User: How does the starting design sit on its target, the secretion system C-terminal sorting domain-containing protein from a Cytophagales bacterium?

Target: MAPQLSVYPNPNTGSFTVALEGLNATEPVSITLLNAVGQEQYRYEGTHSAHHAVEGLQLKAGIYLLRVQQGETLQHVRVVIR

Starting binder: SREEKEAELKEKILNLIVMLHLYPDSPEEFVEQVAEEFEAGGGEGEELEEIKEIAAKYYEIAQKAIRKTIREIVELAKEIAQ

Model: All structures and binding outcomes here are model outputs rather than measurements. The 82-residue minibinder lays its first helix across the target's strands, against Leu65, Arg67 and His76. Its second helix meets the target's Ile63 and Arg78, and its third reaches the loop carrying Ala36 and Val37. Each swap is made in the best binder so far, the template.

User: The first trial changes histidine 21 to isoleucine, where the ring rests against the target's His76. Does that favour or disfavour binding?

Model: It strongly disfavours predicted binding. No reliable pose emerges, perhaps because a branched side chain cannot reproduce the ring-to-ring fit.

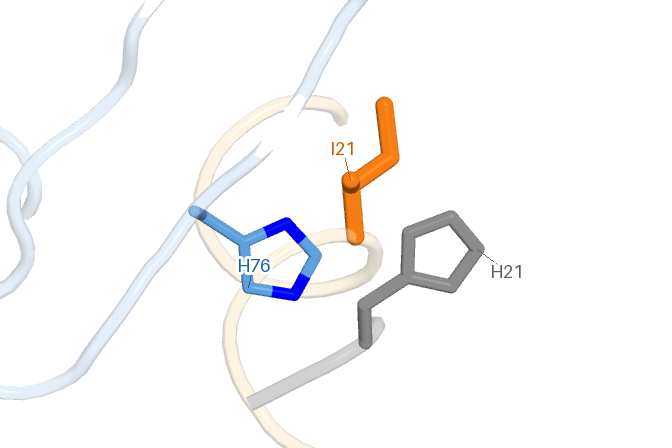
Histidine 21 to isoleucine beside His76, with the old side chain gray, the new orange and target residues blue. Only one of the repeated predictions is pictured each time, with dashes for its possible hydrogen bonds; the text counts only contacts that most of the models share.

User: Leu14 leans on the target's Arg67. What happens with leucine 14 to valine?

Model: Predicted binding gets much weaker, and the binder's placement becomes uncertain. Valine may be too short to reach the arginine's hydrocarbon stem.

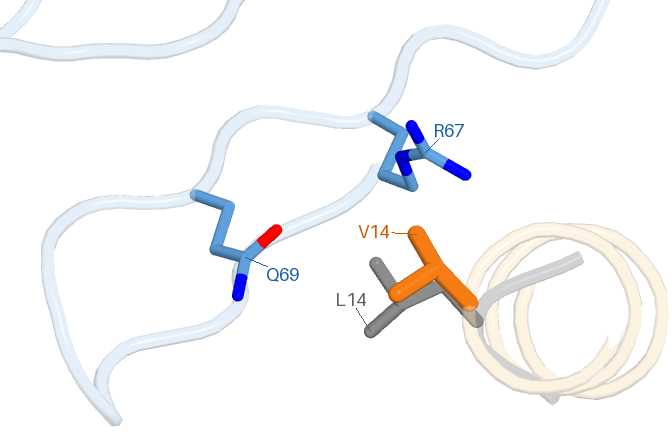
Leucine 14 to valine, overlaid on the earlier pose, near the target's Arg67 and Gln69.

User: Take leucine 14 to tyrosine, again beside the target's Arg67, with glutamine 33 to glutamate, where the amide hydrogen-bonds to the target's Arg78. Is that stronger than the template?

Model: No, it is predicted to be far weaker, without a dependable pose. Tyrosine could be too bulky, but neither swap can be blamed alone.

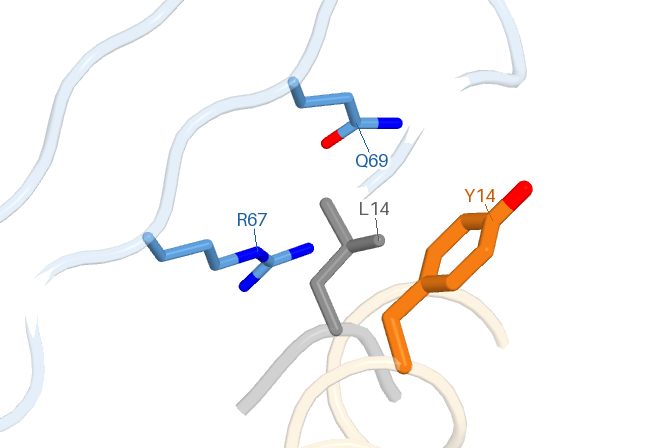
Leucine 14 to tyrosine near the target's Arg67 and Gln69.

User: Glu60, in the third helix, has no lasting target contact. What is the impact of glutamate 60 to aspartate?

Model: Predicted binding strength increases, and this becomes the template. Aspartate keeps the charge and makes no lasting contact either, so the interface offers no explanation.

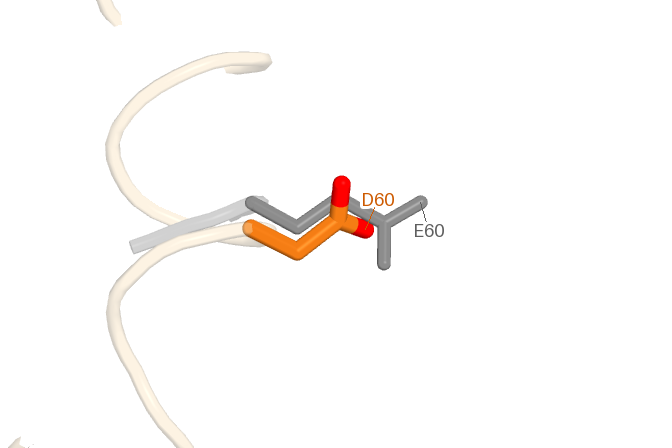
Glutamate 60 to aspartate, with no target residue close enough to draw.

User: Leu14 now touches the target's Arg67 and Leu74. Would leucine 14 to glutamine hurt the grip?

Model: Yes, the modelled grip weakens sharply, leaving no trustworthy pose. Glutamine is similar in size but polar, so the trials here suggest that both leucine's shape and its hydrophobicity matter.

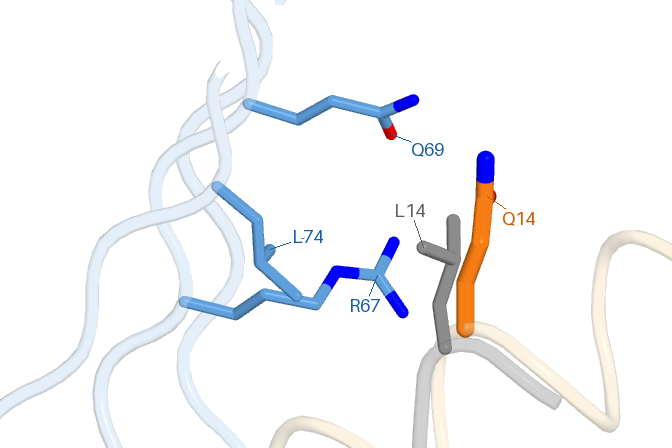
Leucine 14 to glutamine, overlaid on the earlier pose, near the target's Arg67, Gln69 and Leu74.

User: Loop residue Tyr23 touches the target's Ala36 and Leu65 and hydrogen-bonds to the Ala36 backbone. Does tyrosine 23 to methionine favour binding?

Model: It heavily disfavours predicted binding. Methionine holds no steady contact, and the binder's Leu22 loses the target's Val77. Tyrosine's ring and hydroxyl probably anchor this loop.

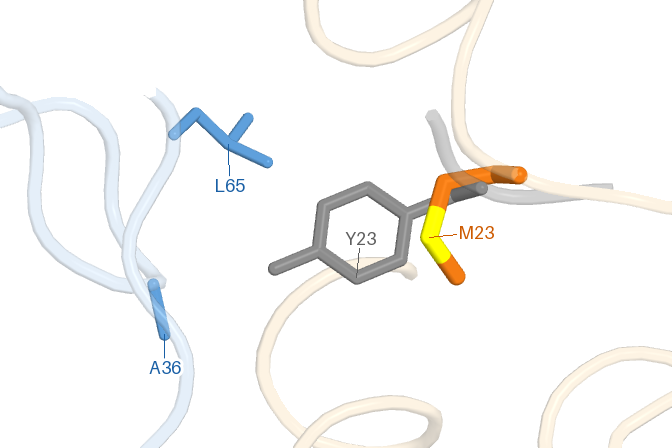
Tyrosine 23 to methionine near the target's Ala36 and Leu65.

User: Leu22 sits against the target's Leu65, Val77 and Arg78, and Phe30 against its Ile63. What happens with leucine 22 to histidine plus phenylalanine 30 to isoleucine?

Model: Predicted binding gets weaker. His22 keeps those neighbours and a backbone hydrogen bond to Arg78, and adds a hydrogen bond to the target's His76. However, Ile30 only grazes Ile63, and the binder's Val34 loses it. Poorer hydrophobic cover may outweigh the new bond, though the swaps are not separated.

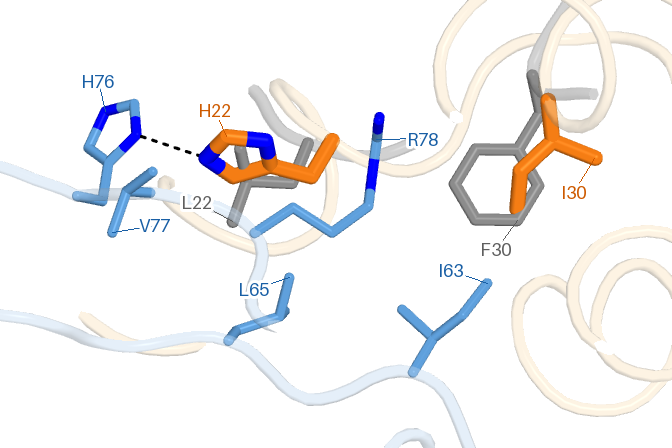
Leucine 22 to histidine and phenylalanine 30 to isoleucine, with the target's Ile63, Leu65, His76, Val77 and Arg78.

User: Neither Lys5 nor Thr69 keeps contact with the target. Do lysine 5 to methionine and threonine 69 to lysine together beat the template?

Model: Yes, the pair is predicted to be far stronger, and both carry forward. Met5 makes no steady contact, and Lys69 just brushes the target's Gly38. Meanwhile the binder's Met19 settles onto the target's Val37 and Gly38, and its Leu14 leaves Leu74. That new packing may help, but neither swap earns individual credit.

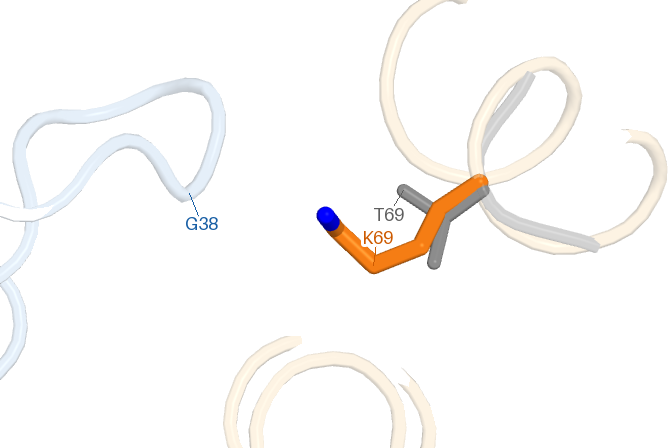
Threonine 69 to lysine near the target's Gly38.

User: Glu11 forms salt bridges with the target's Arg43 and Arg67, while Tyr23 holds its Ala36 and Leu65. What is the impact of glutamate 11 to tyrosine with tyrosine 23 to phenylalanine?

Model: Predicted binding strength falls steeply, and the pose is unreliable. One swap removes the charge that pairs with the arginines, the other a hydrogen-bonding hydroxyl. Either could be responsible.

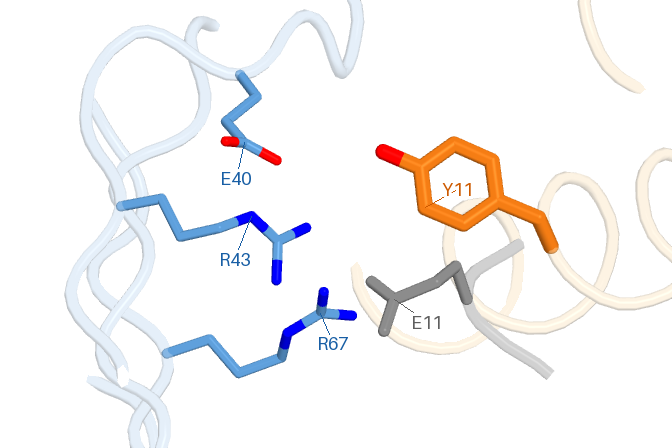
Glutamate 11 to tyrosine near the target's Glu40, Arg43 and Arg67.

User: Would methionine 19 to lysine, at the contact with the target's Val37 and Gly38, hurt the grip?

Model: Yes, severely in the prediction, with no convincing pose. This nonpolar patch probably offers nothing to compensate for burying a charge.

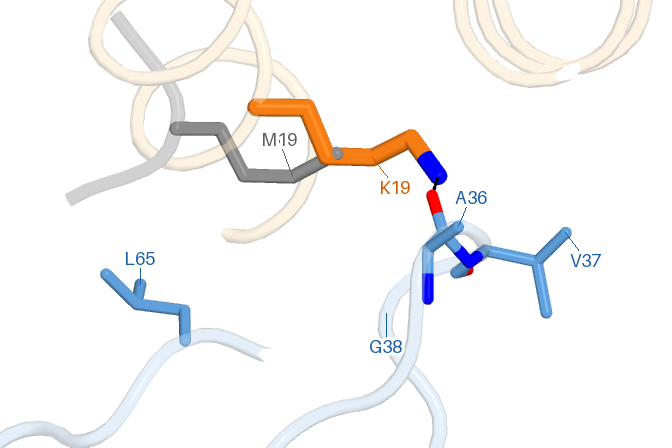
Methionine 19 to lysine near the target's Ala36, Val37, Gly38 and Leu65.

User: Phe38 lies against the target's Pro11. Does phenylalanine 38 to histidine favour or disfavour binding?

Model: It greatly disfavours predicted binding. Histidine still meets Pro11, but the binder's Val34 loses the target's Ile63 and, along with Phe30, now touches Arg78. A smaller, more polar ring may unsettle the second helix's packing.

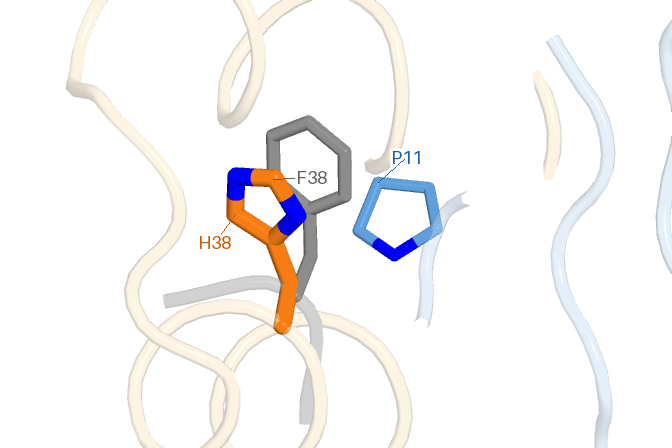
Phenylalanine 38 to histidine beside the target's Pro11.

User: Glu47 rests on the target's Arg82 and forms a salt bridge with it. What happens with glutamate 47 to glutamine?

Model: Predicted binding is roughly unchanged, so the template stays. Glutamine only skims Arg82, suggesting that the salt bridge adds little, perhaps because water competes for it.

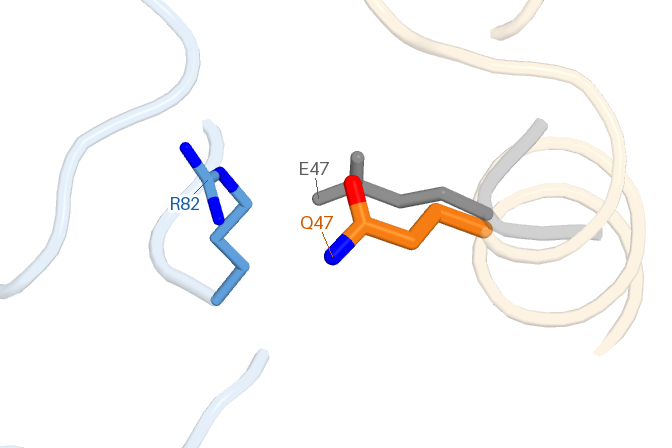
Glutamate 47 to glutamine beside the target's Arg82.

User: Val18 nestles among the target's Leu65, Arg67, Leu74 and His76. Does valine 18 to methionine make a stronger binder?

Model: No, a far weaker one is predicted, with no credible pose. The longer side chain probably overfills a snug site.

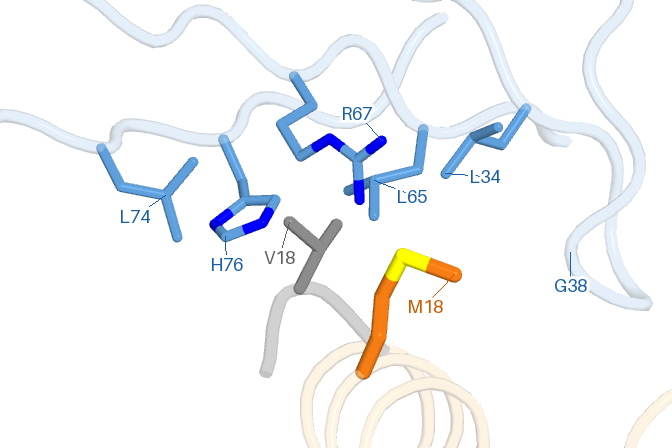
Valine 18 to methionine among the target's Leu34, Gly38, Leu65, Arg67, Leu74 and His76.

User: Tyr58 presses on the target's Ala36. What is the impact of tyrosine 58 to threonine?

Model: Predicted binding strength increases, making this the template. Threonine makes only glancing contact with the target's Ala36 and Ile63. Removing the large ring might ease crowding, though the contacts do not establish that.

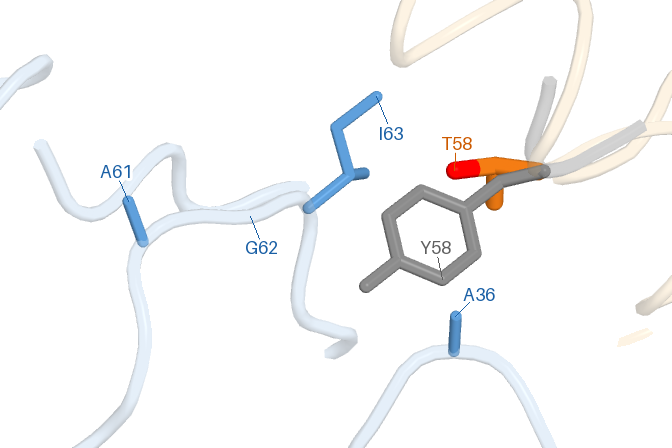
Tyrosine 58 to threonine near the target's Ala36, Ala61, Gly62 and Ile63.

User: Ala65 touches the target's Val37. Would alanine 65 to valine hurt the grip?

Model: Yes, predicted binding weakens greatly. Valine keeps that contact, but the pose shifts. The binder's Leu22, Tyr23 and Glu50 gain contacts with the target's Val37, Ala36 and Arg82, respectively, while Glu11 loses its salt bridges and Leu14 leaves Arg67. The extra bulk seems to lever the binder out of place.

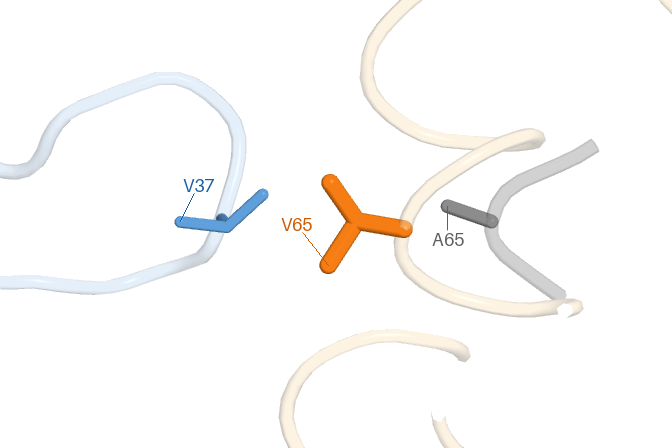
Alanine 65 to valine beside the target's Val37, with the old binder overlaid on the new pose.

User: Gln33 hydrogen-bonds to the target's Arg78. Does glutamine 33 to phenylalanine favour or disfavour binding?

Model: It does neither in the prediction, so the template stays. The ring lies against Arg78, and that packing may make up for the missing hydrogen bond.

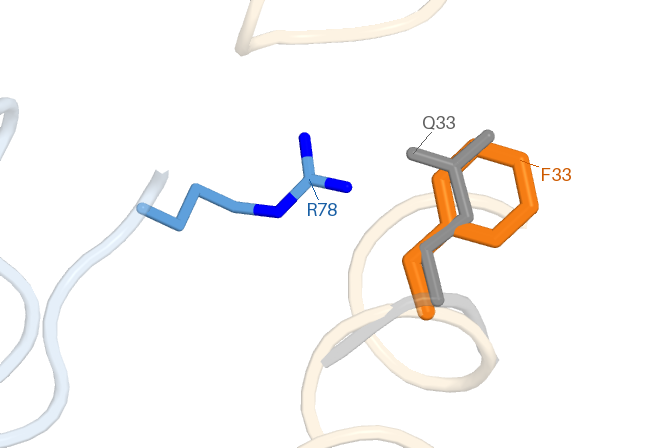
Glutamine 33 to phenylalanine beside the target's Arg78.

User: Which design is best overall?

Model: The one combining lysine 5 to methionine, tyrosine 58 to threonine, glutamate 60 to aspartate and threonine 69 to lysine. It is predicted to bind far better than the start, with a confidently modelled interface.

Final binder: SREEMEAELKEKILNLIVMLHLYPDSPEEFVEQVAEEFEAGGGEGEELEEIKEIAAKTYDIAQKAIRKKIREIVELAKEIAQ

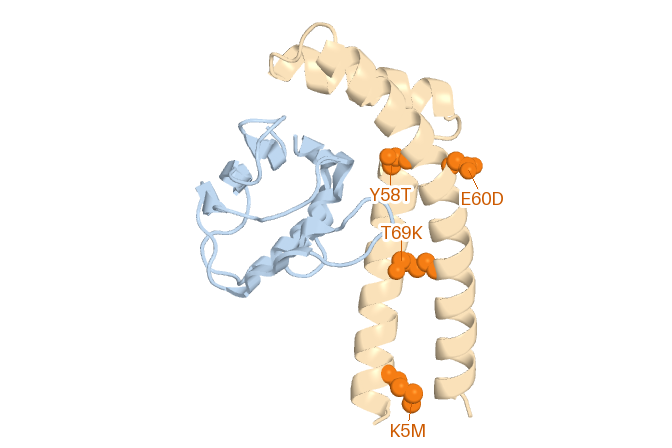
The final complex, with the target pale blue, the binder pale orange and the changed side chains as orange spheres.

User: What does this target want from a binder?

Model: The predictions favour a closely fitted first helix: Leu14 against the target's Arg67, compact Val18 beside its Leu65, nonpolar Met19 on its Val37 and Gly38, and the His21 ring on its His76. They also favour the binder's Tyr23 bonding to the target's Ala36 backbone and its Phe38 covering Pro11. The binder's Glu11, Leu22 and Phe30 look worth keeping, though they are tested only in paired swaps.

Binder positions 33 and 47 tolerate some change, and all the retained swaps lie outside the main contacts, including a smaller residue at 58. The predictions argue against extra bulk at 18 or 65, and against polar or charged replacements at 14, 19 or 38.